# Side chains at the interface of a TssJ minibinder

Our target was TssJ, a type VI secretion system lipoprotein from Pseudomonas: MKVSVVSPIEPRRPGARRVKPARMGAACVALAALSLAGCSSTPKPPEPVSIRVELSASETLNPDINGRPSPVAVRLFRLRDAATFSSTDYFTLAERDEAVLAGDLLHREAFMISPGESSVRDYQVELDGRALAVLVGYRDLEASVWRQVAAIPEPKAPWFELPEFLRWSRKSLDYAIRLEASEVKLSAPAAQ

Our starting point was a 92-residue minibinder: SFQAMIDALKKKLNRVQNFYNKVNDALQAIIAKLEADGSKGAKKLAKIVVAILVKVGEQDNRDQIKINHQIRMYQRLKRYYSGEGPLPPELQ

Predicted complex (target, then binder):
């Protein structure tokens, strides 16, 4: 009993409407023939990479002139390429990051993190995203490691594709950002 | 002298830090009162004050980084002209 028959290409279907005037058969056959001419050469789109970023800050974070731990400004970036980020000085990035990163910049997020604070952030990475970058406003820049970069792997097209309603969640790649007193550390899942 | 500049900048850094500590303490006290109130209006205001606290913290961070960078510059110059350090980037 095949009522819905003609929707193999539309997986997000609320199975609403079945096409019913069969009298349009000649036009439908011509359209179907055109569709078949390209079917074997259509590649499947790659699935976006999912990442989980775990941030944690030391209790001794970013000490002030009196040695008191203090909050620090953090920026997270997803980039097409990390070369410009890695070669640009702190003040230029801090003041003009969007202009300097330009076409490399896919996503930018800014926040404060306090001593001893932890948080988790989940993202779907843009299909052309290749790097996760972090910039940390440590007040003693010269004695600090204030930036880090980690690679984000290229999305893979699956060898075959299950329908959307049968897909189970793919595992996120785990990244860890540890903010020490004057040093940011970034661990990637593949950088063992 | 370079040491006089360093000393003046450290005093400035301490004043800036004390100012921002007072502002941050005041904003956090307001947040605590609004969250203790617990009404819908108080909770909405608390979120606005939290957003202000984040922006104030980012400005605090920028101001202190700039002053500390200036201190480091004069420390490098002092070391170089006393014969105790390499040619600093500021002279290149």
């Amino acid at each position: 009993m095949k009522v819905s028959v003609v929707s193999p290409i539309e997986p997000r279907r609320p199975g609403a409407r079945r096409v019913k005037p069969a009298r349009m058969g000649a036009a439908c056959v011509a359209l179907a023939a055109l569709s078949l001419a390209g079917c074997s050469s259509t590649p499947k789109p790659p699935e976006p990479v999912s990442i989980r970023v775990e941030l944690s800050a030391s209790e001794t974070l970013n000490p002030d002139i009196n040695g008191r731990p203090s909050p620090v400004a953090v920026r997270l970036f997803r980039l097409r390429d990390a070369a410009t980020f890695s070669s640009t000085d702190y003040f230029t990035l801090a003041e003009r990051d969007e202009a300097v990163l330009a076409g490399d910049l896919l996503h930018r997020e800014a926040f404060m993190i306090s001593p001893g604070e932890s948080s988790v952030r989940d993202y779907q990475v843009e299909l052309d995203g290749r790097a996760l970058a972090v910039l940390v406003g440590y007040r003693d820049l010269e004695a600090s490691v204030w930036r880090q970069v980690a690679a984000i792997p290229e999305p893979k097209a699956p060898w075959f594709e299950l329908p959307e309603f049968l897909r189970w969640s793919r595992k996120s790649l785990d990244y860890a950002i540890r903010l020490e007193a004057s040093e940011v550390k970034l661990s990637a899942p593949a950088a063992q | 002298s370079f040491q006089a500049m360093i000393d003046a900048l450290k005093k400035k850094l301490n004043r800036v830090q004390n100012f921002y500590n007072k502002v941050n303490d005041a904003l956090q006290a307001i947040i605590a009162k609004l969250e203790a109130d617990g009404s819908k209006g108080a909770k909405k205001l608390a979120k606005i004050v939290v957003a202000i606290l984040v922006k104030v913290g980012e400005q605090d961070n920028r101001d202190q980084i700039k002053i500390n960078h200036q201190i480091r510059m004069y420390q490098r110059l002092k070391r170089y002209y006393s014969g105790e350090g390499p040619l600093p980037p500021e002279l290149q």

Let's begin with the site. The binder's first helix lay along a target loop containing Asp64, Ile65 and Asn66. Its second helix met the target's helical Tyr90 and Phe91, and a loop running from Gly137 to the acidic Glu142. All the structures and binding effects here were computed rather than measured, so they may be mistaken.

## 1. Leucine at position 17

With leucine in place of Gln17, on the binder's first helix, predicted affinity was essentially unchanged. Glutamine had hydrogen bonded to target Asp64 and the backbone of target Ile65, while leucine simply rested against Asp64. Those bonds apparently added little net benefit, and the parent sequence stayed as it was.

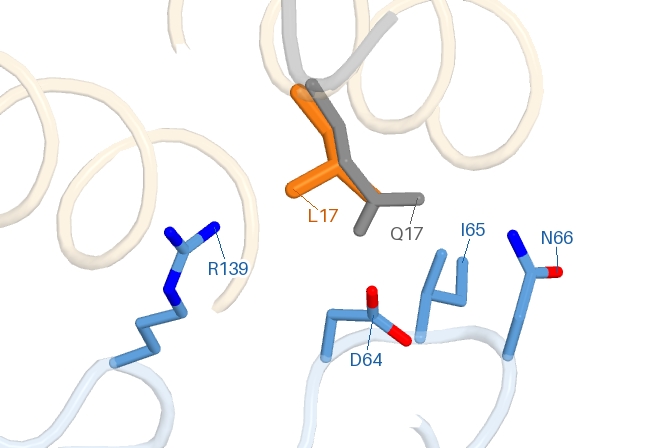
Leucine (orange) in place of binder Gln17 (gray), with target Asp64, Ile65, Asn66 and Arg139 in blue. Here and below, any dashes link polar atoms that lie close in one sampled model; the description keeps to bonds found in a majority of the models.

## 2. Histidine at position 17

Histidine in place of Gln17 was also predicted to bind about as well as the parent sequence. The ring only grazed target Arg139. Binder Asn14 lost its hydrogen bond to target Asn66, while binder Asn61 gained one to the backbone of target Ala73, perhaps in compensation. Glutamine stayed.

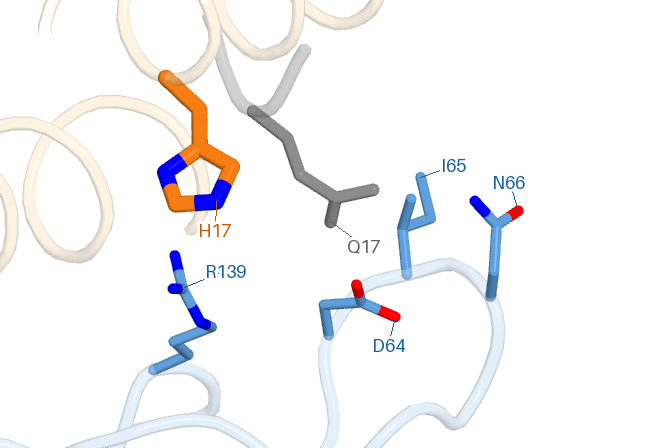
Histidine in place of Gln17, with target Asp64, Asn66 and Arg139.

## 3. Phenylalanine at 13, asparagine at 76

This design combined phenylalanine in place of Leu13 with asparagine in place of Arg76, one edit on each helix, and predicted affinity fell. Leucine had touched target Ile65, and arginine had formed a salt bridge with target Glu142. The new complex could not be modelled reliably, so contacts offered no explanation.

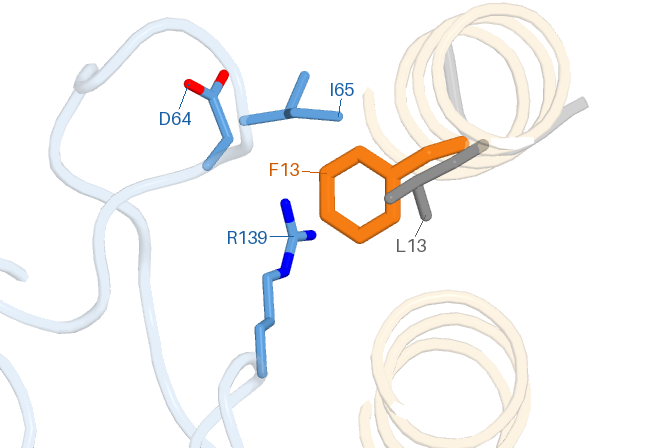
Phenylalanine in place of Leu13, with target Asp64, Ile65 and Arg139.

## 4. Tyrosine at position 65

With tyrosine in place of the binder's own Ile65, on its second helix, predicted affinity rose sharply. Isoleucine had sat among target Tyr90, Phe91, Gly137 to Arg139, and Leu141. Now the binder shifted, and tyrosine lay against target Phe91, Leu141 and Glu142. A ring with a polar tip plausibly suited this hydrophobic patch and its charged rim.

The shift may have contributed too. Binder Glu58 reached target Ala94, binder Arg62 met target Phe91, and the backbone of binder Gln17 hydrogen bonded to target Arg139, although binder Arg76 lost its salt bridge. This design became the parent sequence.

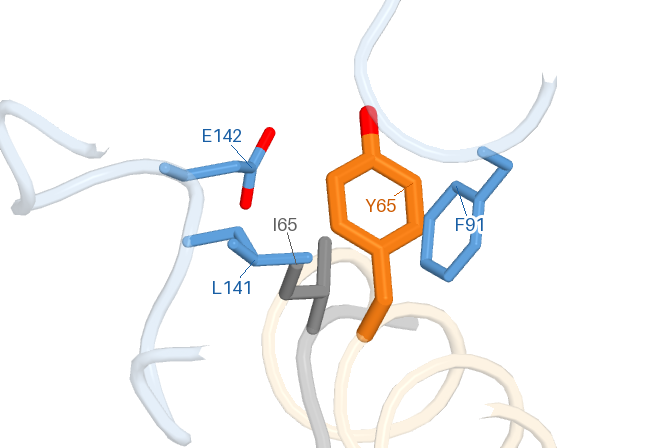
Tyrosine in place of binder Ile65, with target Phe91, Leu141 and Glu142, and the old binder overlaid on the new pose.

## 5. Arginine at position 65

Arginine in place of Tyr65 was strongly disfavored by the calculation. It still met target Phe91 but let go of Leu141 and Glu142. A flexible, charged chain probably could not cover this patch as the ring had.

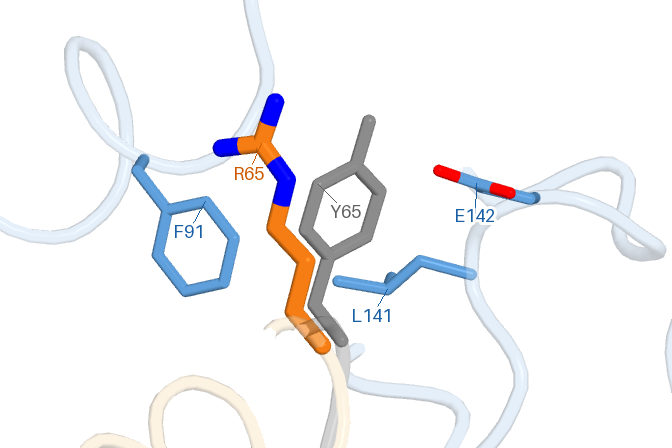
Arginine in place of Tyr65, with target Phe91, Leu141 and Glu142.

## 6. Serine at position 62

One helical turn away, serine in place of Arg62 made a poorer predicted binder. Arginine had both leaned on target Phe91 and formed a salt bridge with target Glu95. Serine, short and uncharged, hardly reached the ring and lost the bridge, which likely explained the decline.

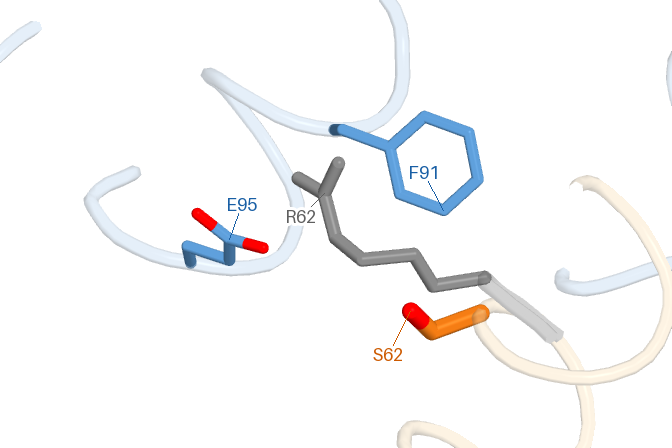
Serine in place of Arg62, with target Phe91 and Glu95.

## 7. Lysine at 50, tryptophan at 62

Next came lysine in place of Val50 with tryptophan in place of Arg62, both on the second helix, and predicted affinity decreased. Valine had only brushed target Ala110, and lysine found no lasting partner. Tryptophan kept contact with target Phe91 but could not pair with Glu95. That loss was a plausible cause, though neither edit was tested alone.

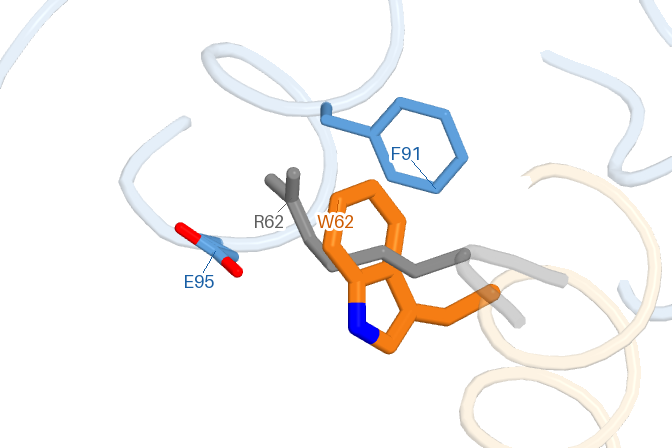
Tryptophan in place of Arg62, with target Phe91 and Glu95.

## 8. Phenylalanine at position 13

The design with phenylalanine in place of Leu13, now as a lone edit, was predicted to bind far worse. Both side chains touched target Ile65, but the backbone of binder Gln17 lost its hydrogen bond to target Arg139. The bulkier ring may have disturbed how the first helix sat.

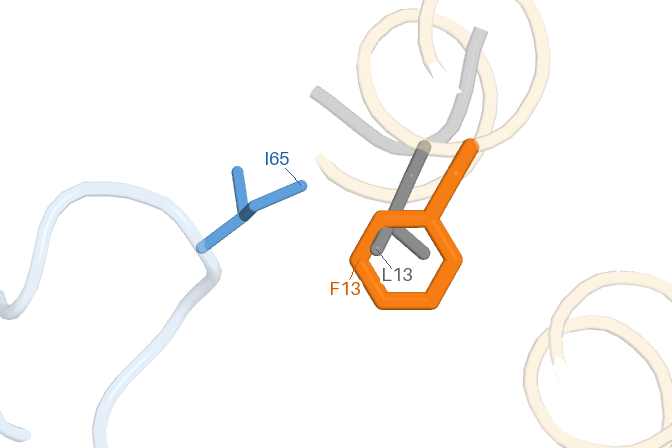
Phenylalanine in place of Leu13, with target Ile65.

## 9. Valine at 13, tyrosine at 72

Valine in place of Leu13, together with tyrosine in place of Arg72, gave a much poorer predicted binder. Valine still reached target Ile65. On the second helix, arginine had formed salt bridges with target Asp140 and Glu142, whereas tyrosine merely skimmed Glu142. The lost charge, the shorter valine or both could have been responsible.

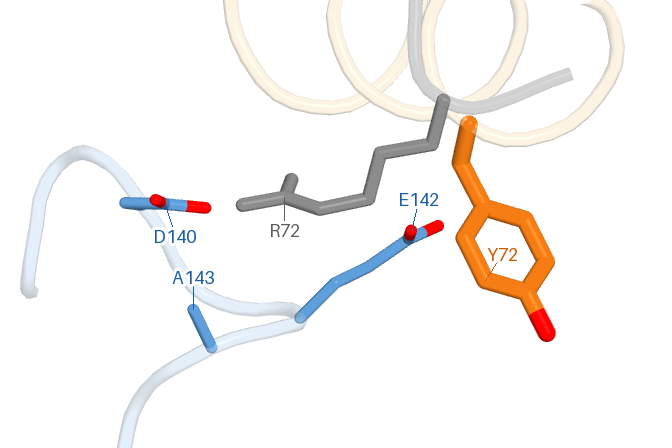
Tyrosine in place of Arg72, with target Asp140, Glu142 and Ala143.

## 10. Valine at position 53

Valine in place of Leu53, on the second helix, left predicted affinity about level. Either side chain rested on target Met112, suggesting some tolerance of size at this hydrophobic contact. The edit was not carried forward.

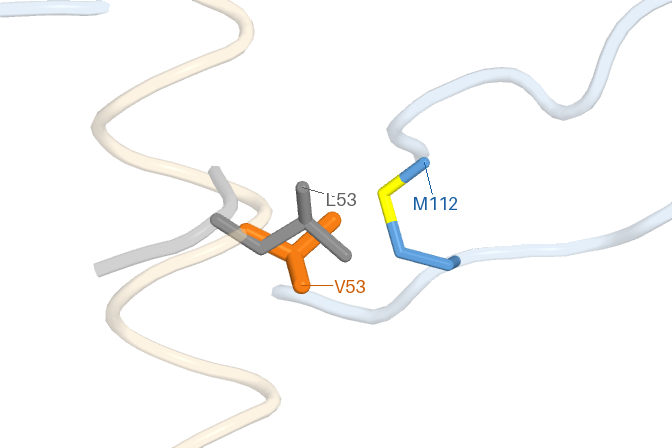
Valine in place of Leu53, with target Met112.

## 11. Phenylalanine at position 62

With phenylalanine in place of Arg62, predicted affinity fell steeply. The new ring met target Phe91, but the salt bridge to target Glu95 disappeared, as did the bond from binder Gln17's backbone to target Arg139. Aromatic contact seemed no substitute for charge pairing.

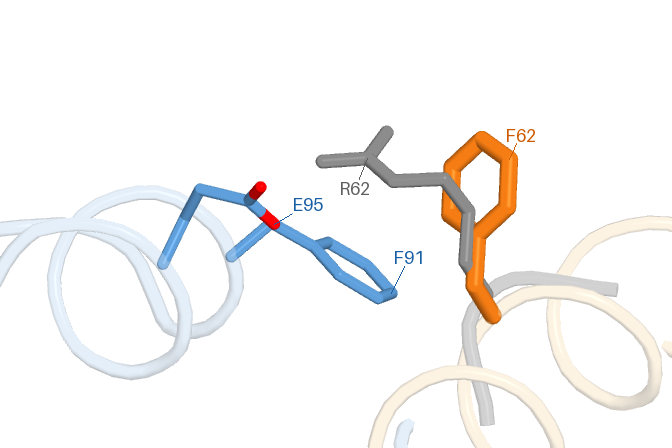
Phenylalanine in place of Arg62, with target Phe91 and Glu95.

## 12. Valine at position 62

Valine in place of Arg62 was disfavored by the calculation. It too touched target Phe91 without engaging Glu95. Notice that small, branched and aromatic replacements all lacked the salt bridge, which pointed to the charge as arginine's likely advantage.

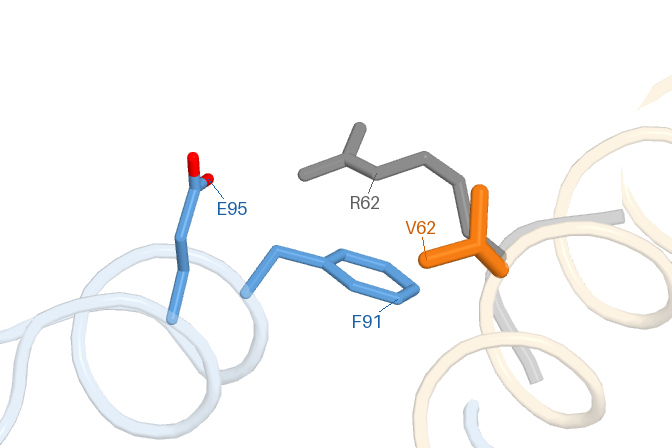
Valine in place of Arg62, with target Phe91 and Glu95.

## 13. Asparagine at position 72

The design carrying asparagine in place of Arg72 was predicted to bind worse. Asparagine hydrogen bonded to target Glu142, and so did binder Tyr65. These neutral partners apparently could not make up for arginine's salt bridges to target Asp140 and Glu142.

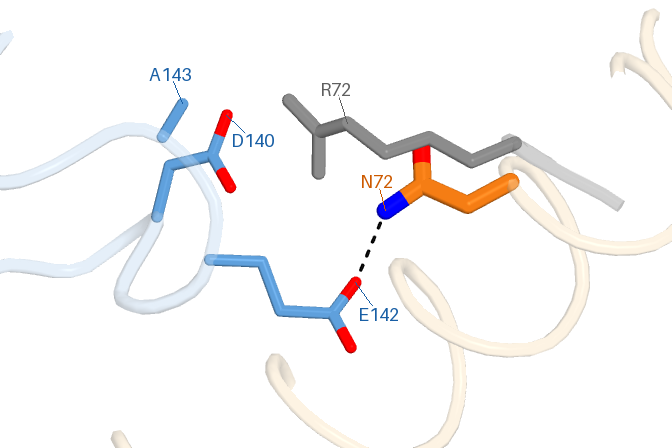
Asparagine in place of Arg72, with target Asp140, Glu142 and Ala143.

## 14. Leucine at 61, arginine at 68

With leucine in place of Asn61 and arginine in place of Asn68, both on the second helix, predicted affinity decreased greatly. Leucine traded hydrogen bonds to target Tyr90 and the Gly137 backbone for contact with target Phe91 and Arg139. Arginine added a salt bridge to target Glu142, which asparagine had scarcely reached. The binder also moved, taking its Lys10 and Asn14 off target Ile65. The losses presumably outweighed the gains, but neither edit could be singled out.

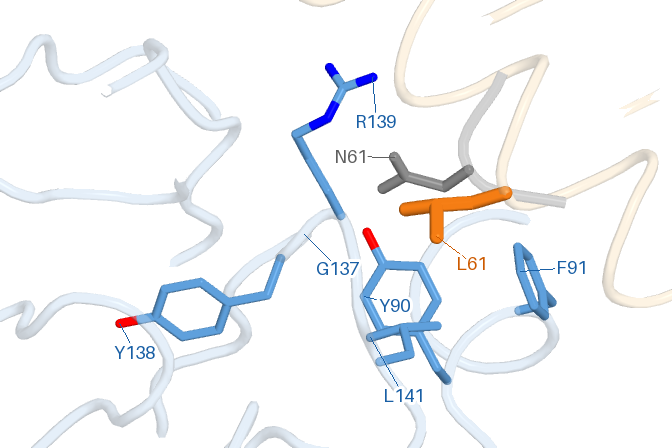
Leucine in place of Asn61, with target Tyr90, Phe91, Gly137 and Arg139.

## 15. Glutamate at position 51

Glutamate in place of Ala51, on the second helix, made little difference to predicted affinity. Alanine had no regular partner, while glutamate formed a salt bridge with target Arg108. Perhaps that pairing only repaid the cost of shedding water. The parent sequence kept alanine.

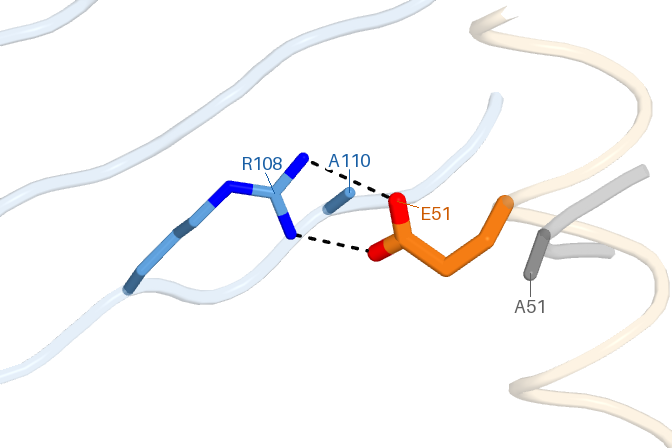
Glutamate in place of Ala51, with target Arg108 and Ala110.

## 16. Threonine at 61, serine at 64

This design put threonine in place of Asn61 and serine in place of Gln64, on the second helix, and predicted affinity increased. Threonine lost the hydrogen bond to target Tyr90 but kept the one to the Gly137 backbone, and nestled against target Tyr90, Gly137 and Leu141. Its hydroxyl and methyl groups may have suited this partly polar, partly hydrophobic spot.

Serine still touched target Arg139, without glutamine's hydrogen bond, and binder Val54 gained contact with target Phe111 and Met112. The credit belonged to the edits as a pair, and both entered the parent sequence.

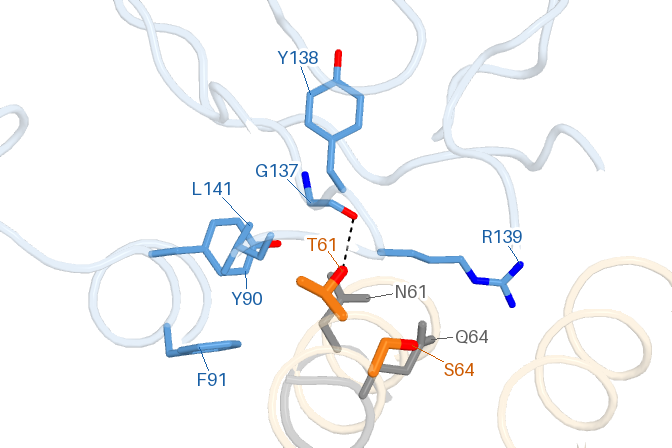
Threonine in place of Asn61 and serine in place of Gln64, with target Tyr90, Gly137, Arg139 and Leu141.

## 17. Tryptophan at position 28

Tryptophan in place of Gln28, on the first helix, produced a far poorer predicted binder. Glutamine had lightly touched target Pro71, Met112 and Ser114. Tryptophan pressed against target Arg68, Ser70 and Pro71, and the binder shifted, pulling its Lys10, Leu13 and Asn14 off target Ile65. Accommodating the large ring seemed to cost that helix its established hold.

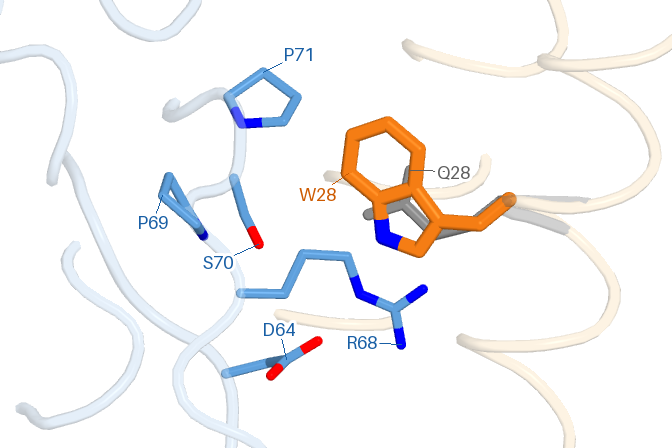
Tryptophan in place of Gln28, with target Arg68, Ser70 and Pro71, and the old binder overlaid on the new pose.

## What TssJ asked of a binder

The best design carried Thr61, Ser64 and Tyr65, and was predicted to bind far better than the start: SFQAMIDALKKKLNRVQNFYNKVNDALQAIIAKLEADGSKGAKKLAKIVVAILVKVGEQDTRDSYKINHQIRMYQRLKRYYSGEGPLPPELQ

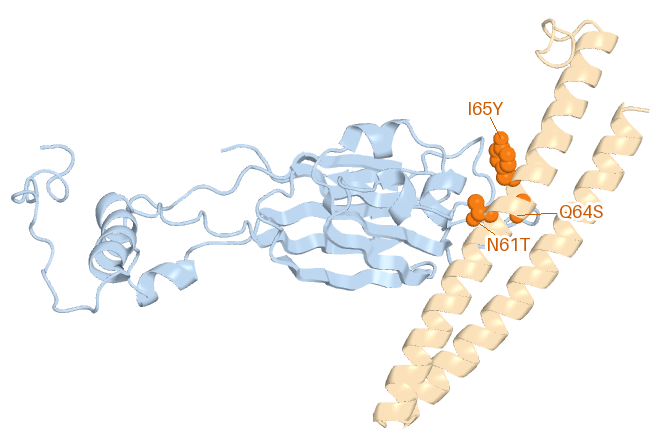
The whole final complex, with the target pale blue, the binder pale orange, and side chains that differ from the start as orange spheres.

So what should you take away? On the binder's second helix, the predictions favored tyrosine at 65, covering target Phe91 and Leu141. They favored arginine on either side of it, at 62 for target Glu95 and at 72 for the acidic loop around target Asp140. They also favored, as a pair, the small polar threonine at 61 and serine at 64, beside target Gly137 and Arg139.

On the first helix, the predictions favored leucine at 13 against target Ile65. Binder positions 17, 51 and 53 tolerated the edits tried, without predicted gain. The things to avoid, by these calculations, were bulky rings at binder positions 13 and 28, arginine at 65, and loss of positive charge at 62 or 72.